The chemical problem at this site on the hydrogenase maturation factor HypA is that one binder has to suit two kinds of surface. A helix presents small, nonpolar residues among long, positively charged arginines, while the strand beside it offers hydrophobic side chains and backbone groups available for hydrogen bonding. The binder here is a nanobody. Every structure and outcome below is computed, and nothing has been measured.

Target sequence: MHELGIAGAVLRAVERRAAGRRVRRARVRAGALLHISGPALNQAFVSVSDGTVADGAHLDVVIEPARLGCRSCGRTTTSDRMLAICPGCGGTHIDLQSGDGLVLESVQFVEAERKVENEPST

Starting nanobody: DVQLQESGGGSVQAGGSLTLSCTASGLVYIIYEMGWYRQAPGKERELIATIDKDGTINYKDSVQGRFIITRDNTGDNTKSTVTLQMNRLKPEDTAVYYCNTITEPDVRITWGQGTRVTVSS

Predicted structure:
Amino acid sequence: MHELGIAGAVLRAVERRAAGRRVRRARVRAGALLHISGPALNQAFVSVSDGTVADGAHLDVVIEPARLGCRSCGRTTTSDRMLAICPGCGGTHIDLQSGDGLVLESVQFVEAERKVENEPST
Amino acid sequence: DVQLQESGGGSVQAGGSLTLSCTASGLVYIIYEMGWYRQAPGKERELIATIDKDGTINYKDSVQGRFIITRDNTGDNTKSTVTLQMNRLKPEDTAVYYCNTITEPDVRITWGQGTRVTVSS
Repeated sequence: MHELGIAGAVLRAVERRAAGRRVRRARVRAGALLHISGPALNQAFVSVSDGTVADGAHLDVVIEPARLGCRSCGRTTTSDRMLAICPGCGGTHIDLQSGDGLVLESVQFVEAERKVENEPST
Repeated sequence: DVQLQESGGGSVQAGGSLTLSCTASGLVYIIYEMGWYRQAPGKERELIATIDKDGTINYKDSVQGRFIITRDNTGDNTKSTVTLQMNRLKPEDTAVYYCNTITEPDVRITWGQGTRVTVSS
């Protein structure tokens, strides 16, 4: 709900992935049902990462619509909000498949100064 | 995806106890860390306790000594239950409490819908 709490969880995950390496950038895919602002989450991340291996790192935030599954007709629908009724069949048994969480997609580390950097992704 | 089911909230008088429970199912994912956040009226949501699959626990200072987080080791770590035993409750513990998970190897972070705890004077 609040970006600071979410940023803290992201930081813990980033730190675990980093295993002591300095972090330059991280990318997250955040579900729309979290109702967060990408810029606000980045600002919160900068705040909580102060003094950590992610100090000064940029957090790229991609907001994705929720995915909803209908148990009655089996269709999948994307939406920016939770739906009570399947838009395809009118059924009322809607499962949330994704959209209430966040995925850490990638972490990019600060490279050694003398190395050739061809494809900085990890 | 991870599914969370929270329970155990309610009202209690100051000095009382409540136990919160959260069951997480990750299907194909390992549930690495589980934790609890809370959000009091007019305040920002704060992390109060975490426990990972190896048993490492962290508490926020304001709840240390009063709250106990425990985690049930289920099967292949794709289903886990975390419990928060809250003792010596104070009115300032009044909040909505949210369960939280972080998975492996694909890092997915999920929060529950929240359960309300009210502590009256």

Numbering runs sequentially along each chain, without an antibody scheme. Target residues are always marked as such, and unmarked ones belong to the nanobody.

In the starting model, CDR3 lies along the target strand, with Val107 and Ile109 making backbone hydrogen bonds to HypA Leu104 and Leu102, respectively. Target Arg12 forms a salt bridge with Glu33, hydrogen-bonds to Tyr37 and rests against Leu47, while Trp111 covers target Ile6 and Ala9. This is the initial working design, and each variant is made from, and compared with, the working design of the moment.

The first variant is Ile102Tyr + Val107Ile, both in CDR3. Ile102 only grazes target Ala9, Arg12, Ala13 and Arg16, and Val107 leans on target Leu104 as well as bonding to its backbone. The pair underperforms in silico by a wide margin. No reliable pose emerges, so new contacts can't be assigned. Both side chains grow, which makes crowding plausible, but this variant alone can't separate their effects.

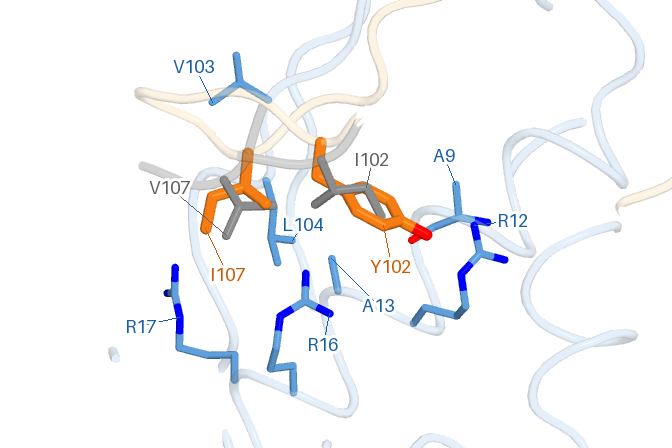
Ile102Tyr + Val107Ile overlaid on the working design's pose, with old side chains in gray, new ones in orange and target residues, including Ala9, Arg12 and Leu104, in blue. Dashes in these pictures mark polar contacts in a single prediction; some don't hold up in repeat predictions, and the text doesn't count them.

Tyr32Ser + Arg108Ser shortens a CDR1 residue that lies against target Arg16 and a CDR3 residue that lies against target Val103. This variant also underperforms heavily, and its placement on HypA is uncertain. Serine probably can't reach the surface covered by a ring or a long arginine chain.

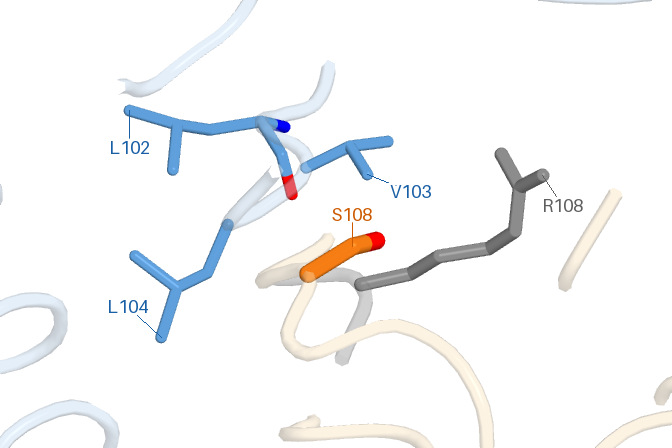
Arg108Ser superimposed on the working design's pose, beside target Leu102, Val103 and Leu104.

Tyr32Leu + Arg108Lys changes the same partners of target Arg16 and Val103, keeping hydrophobic bulk at one and positive charge at the other. In silico, it underperforms the working design. The model again settles on no dependable pose. The shape of the original side chains may matter, though either mutation could be responsible.

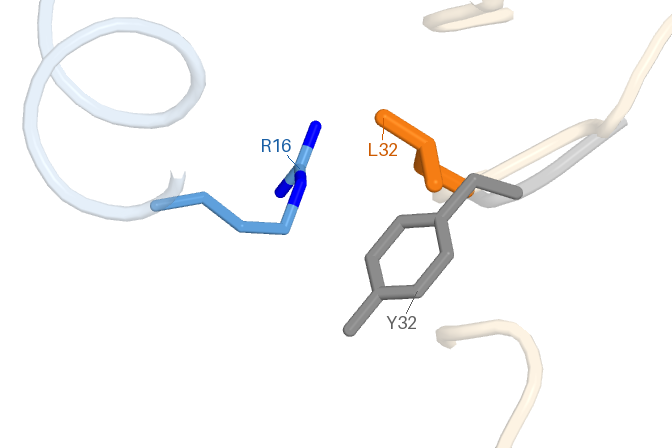
Tyr32Leu placed on the working design's pose, next to target Arg16.

Val107Ile now comes alone, adding one carbon to the residue that pairs with target Leu104. It underperforms. With no trustworthy pose, the contacts offer no explanation, but even a conservative swap between branched side chains evidently has a cost in this loop.

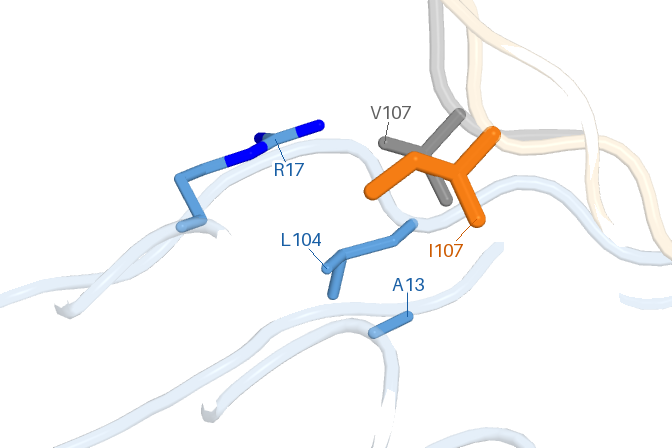
Val107Ile with target Ala13, Arg17 and Leu104.

Ile102Tyr by itself puts a phenol ring where isoleucine skims the target helix from Ala9 to Arg16. The variant underperforms in silico, and its binding mode is unresolved. Perhaps the starting interface doesn't readily accommodate the ring.

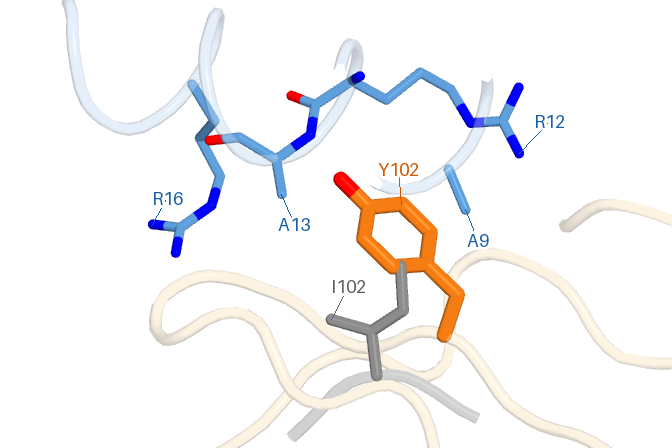
Ile102Tyr facing target Ala9, Arg12, Ala13 and Arg16.

Lys53Arg + Val107Ile combines a mutation in CDR2, where Lys53 has no consistent contact with HypA, with the larger side chain beside target Leu104. The combination underperforms badly and yields no convincing complex. Since the drop is larger than for Val107Ile alone, Arg53 may add a penalty, for reasons the contacts don't reveal.

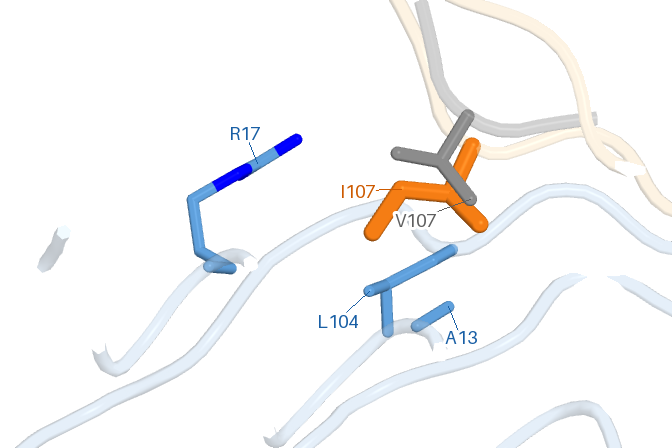
Val107Ile from this variant overlaid on the working design's pose, near target Ala13, Arg17 and Leu104.

In Asn100Gln + Arg108Lys, a CDR3 amide that just brushes target Arg12 is lengthened, and the arginine against target Val103 is replaced. Here the working design outperforms the variant, which can't be placed with confidence. Lys108 has now appeared in two underperformers, suggesting that charge alone may not substitute for arginine, although both carry a second mutation.

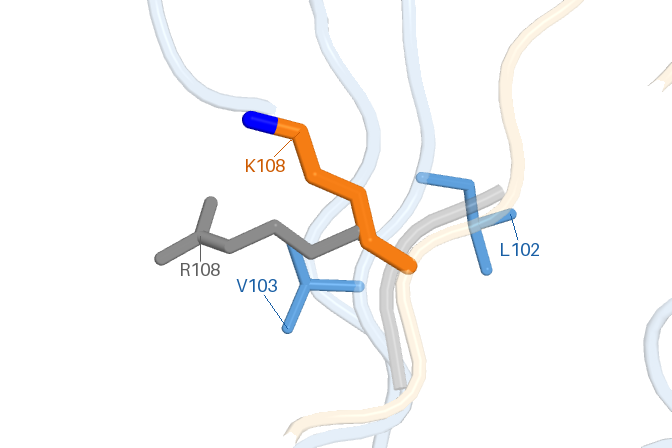
Arg108Lys alongside target Leu102 and Val103.

Tyr32Phe + Ile102Phe removes the hydroxyl from the ring against target Arg16 and puts an aromatic residue where Ile102 lightly meets the helix. The predicted result is severe underperformance. Without a reliable pose, the missing hydroxyl and the added bulk remain equally possible causes.

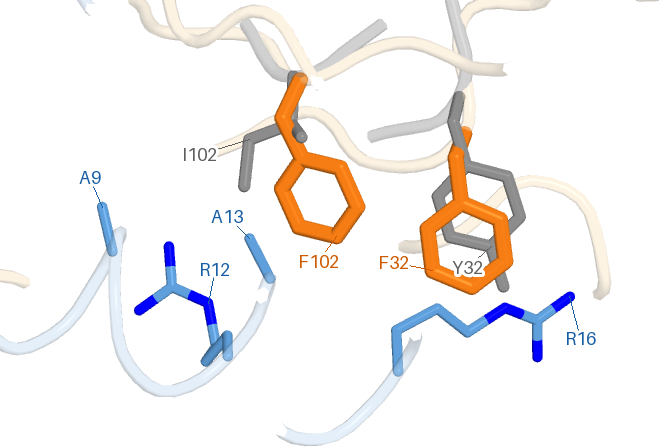
Tyr32Phe + Ile102Phe with target Ala9, Arg12, Ala13 and Arg16.

Asp106Pro + Val107Ile alters neighbors in CDR3. Asp106 has no persistent target contact, whereas Val107 holds target Leu104 through both backbone and side chain. This variant outperforms the start in silico and becomes the working design. Pro106 rests on target Val103, and Ile107 keeps both interactions with target Leu104 while reaching target Arg17. Framework Glu44 also picks up a contact with target His2.

Because Val107Ile alone underperforms, adding the proline makes the difference, though Asp106Pro is never tested by itself. Proline restricts the backbone and offers a nonpolar ring, so it may hold the loop in a shape that suits isoleucine.

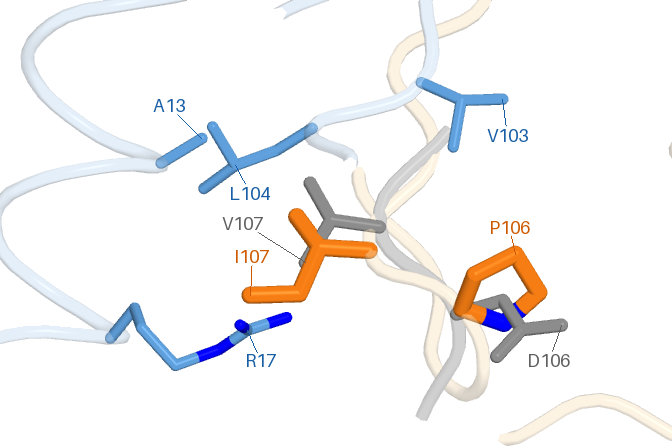
Asp106Pro + Val107Ile with target Ala13, Arg17, Val103 and Leu104.

On that background, Glu33Asn + Glu104Asp neutralizes the CDR1 salt-bridge partner of target Arg12 and shortens a CDR3 acid at the fringe of target Arg16. It underperforms by a long way, with no well-defined pose. Losing the charge opposite target Arg12 is a likely cause, but the shorter reach of Asp104 could contribute.

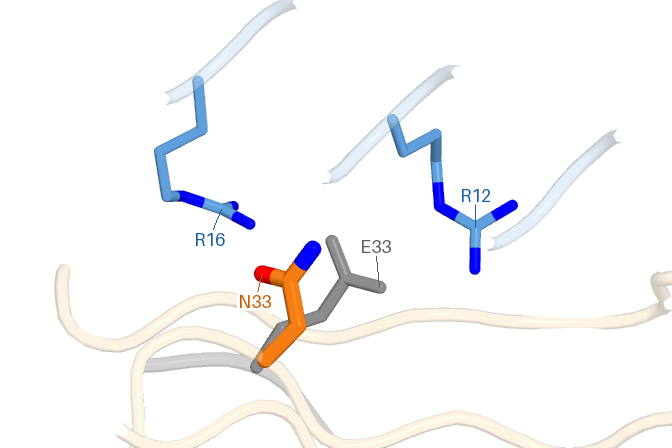
Glu33Asn superimposed on the working design's pose, with target Arg12 and Arg16.

Ile109Leu moves a branch point in the residue that nestles against target Ala9, Val10 and Leu102 and bonds to the backbone of the last. In silico this isomer underperforms. Leu109 retains all those interactions, but nearby Trp111 loses a contact with target Leu34 that the working design has. The altered shape probably disturbs the packing next door.

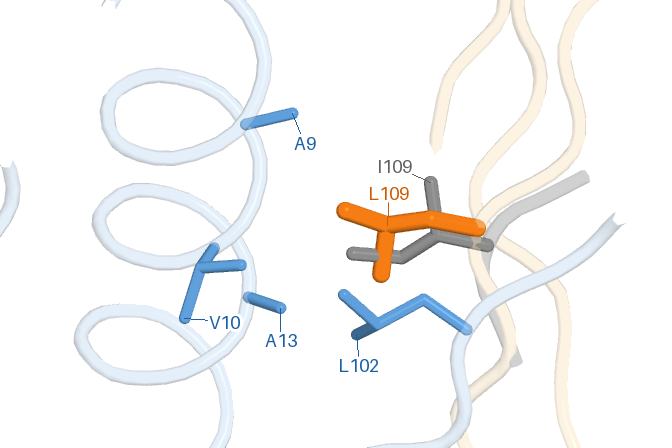
Ile109Leu among target Ala9, Val10, Ala13 and Leu102.

Arg108Asn + Ile109Leu repeats that swap beside target Leu102 and also shortens the residue lying on target Val103. The variant greatly underperforms, and no credible pose remains. Leu109 alone still gives a defined complex, so the extra damage points to Asn108, which may be too short and polar to cover the target's valine.

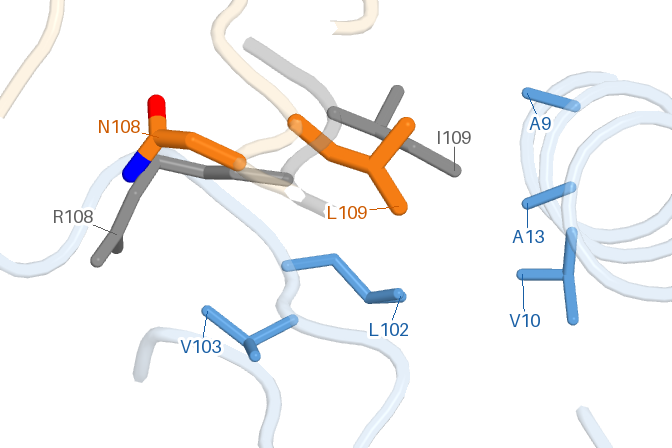
Arg108Asn + Ile109Leu overlaid on the working design's pose, near target Ala9, Val10, Leu102 and Val103.

Asn100Phe + Arg108Asp introduces a ring where asparagine makes glancing contact with target Arg12, and reverses the charge beside target Val103. The working design far outperforms it in silico. Its pose is uncertain, and either the bulk of Phe100 or a short carboxylate next to a hydrophobic residue could be at fault.

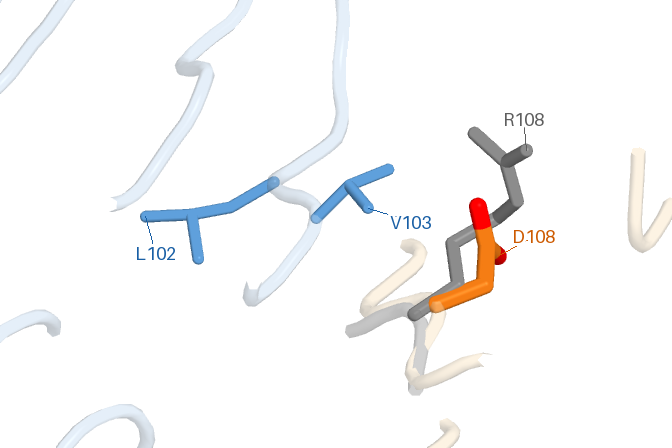
Arg108Asp placed on the working design's pose, beside target Leu102 and Val103.

Thr50Tyr + Asp52Thr changes two CDR2 residues, neither of which steadily touches HypA. The pair outperforms the working design in silico, and both mutations are carried forward. Tyr50 now lies against target Arg12, while Thr52 still has no regular partner. Aromatic rings pair well with arginine through stacking and cation–π interactions, making Tyr50 the more obvious explanation, but an indirect contribution from Thr52 can't be excluded.

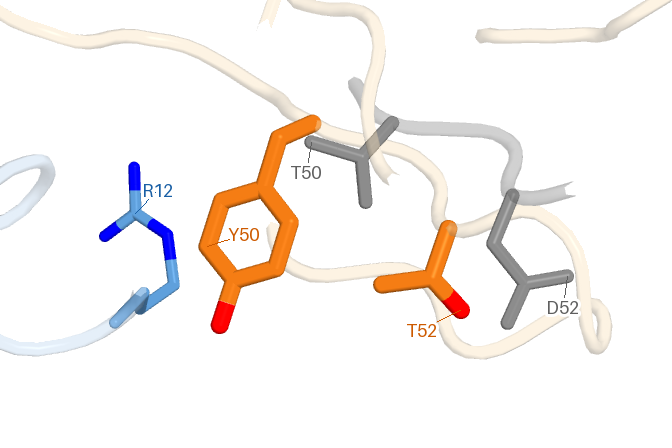
Thr50Tyr + Asp52Thr with target Arg12.

Glu33Tyr brings another ring to target Arg12, replacing a glutamate that both touches it and forms a salt bridge with it. This one underperforms sharply. Tyr33 still contacts the arginine, and Ile102 gains packing against target Arg12 and Ala13. However, the salt bridge is gone, Tyr50 loses target Arg12, and Glu44 loses target His2. Together with the Asn33 variant, this suggests that position 33 needs a negative charge.

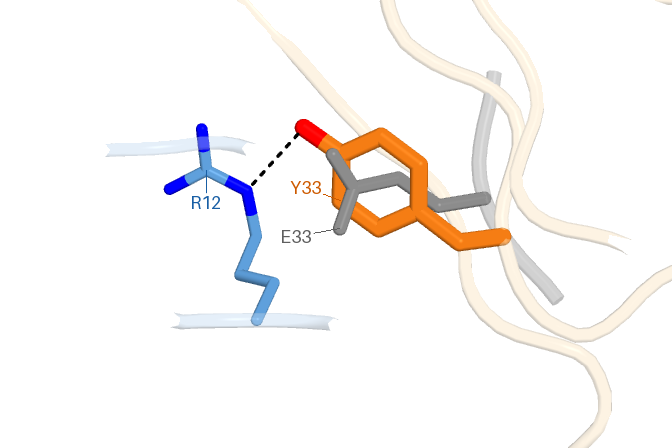
Glu33Tyr next to target Arg12.

Ile102Tyr returns, this time in a working design where Ile102 sits against target Ala9. The variant outperforms in silico and is kept. Tyr102 spreads over target Ala9, Arg12 and Ala13 and hydrogen-bonds to the backbone of that Ala9, while Ile107 gains contact with target Arg16. In exchange, Tyr37 gives up its packing and hydrogen bond with target Gly5, and Glu33 loses its packing against target Arg12 but keeps the salt bridge.

The small alanines plausibly leave room for a ring whose hydroxyl can reach the backbone. Yet the same mutation underperforms in the starting design, so the benefit depends on one or more of the mutations accepted since, perhaps through the way they seat CDR3.

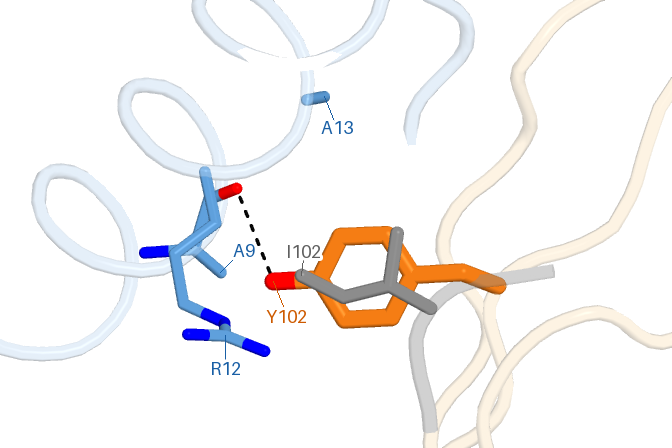
Ile102Tyr with target Ala9, Arg12 and Ala13.

The best design overall is therefore Thr50Tyr + Asp52Thr + Ile102Tyr + Asp106Pro + Val107Ile. It far outperforms the starting nanobody in silico, and its interface is predicted with confidence.

Final sequence: DVQLQESGGGSVQAGGSLTLSCTASGLVYIIYEMGWYRQAPGKERELIAYITKDGTINYKDSVQGRFIITRDNTGDNTKSTVTLQMNRLKPEDTAVYYCNTYTEPPIRITWGQGTRVTVSS

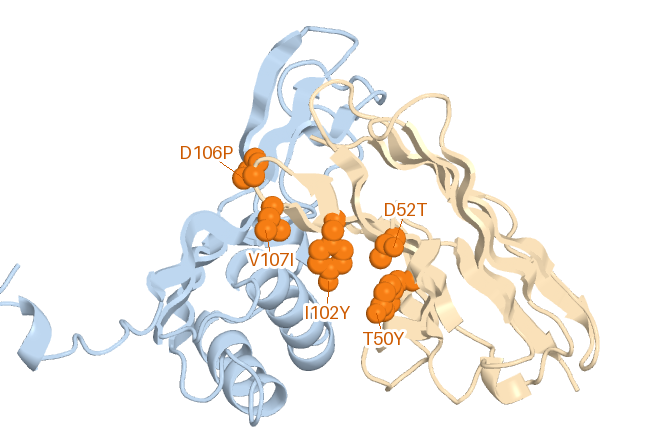
The whole final complex, with HypA in pale blue, the nanobody in pale orange and side chains that differ from the start as orange spheres.

The predictions favor a binder that pairs with the HypA strand and surrounds the helix's arginines. Along the strand, that means backbone hydrogen bonds from positions 107 and 109 to target Leu104 and Leu102, with isoleucine at 109 and Pro106 accompanying Ile107. The proline and the long Arg108 side chain cover target Val103, and Trp111 extends the nonpolar surface to target Ile6, Ala9 and Leu34.

On the helix, the models favor both an acid and an aromatic ring for each of two arginines: Glu33 and Tyr50 for target Arg12, and Glu104 and Tyr32 for target Arg16. Tyr102 covers the nearby alanines, though it helps only in the remodelled background.

The predictions argue against removing the charge at 33, putting leucine at 109, or introducing Ile107 or Tyr102 alone into the starting sequence. Every variant that replaces Tyr32, Asn100 or Arg108 also underperforms, so those residues are best retained, with the caveat that none is mutated in isolation.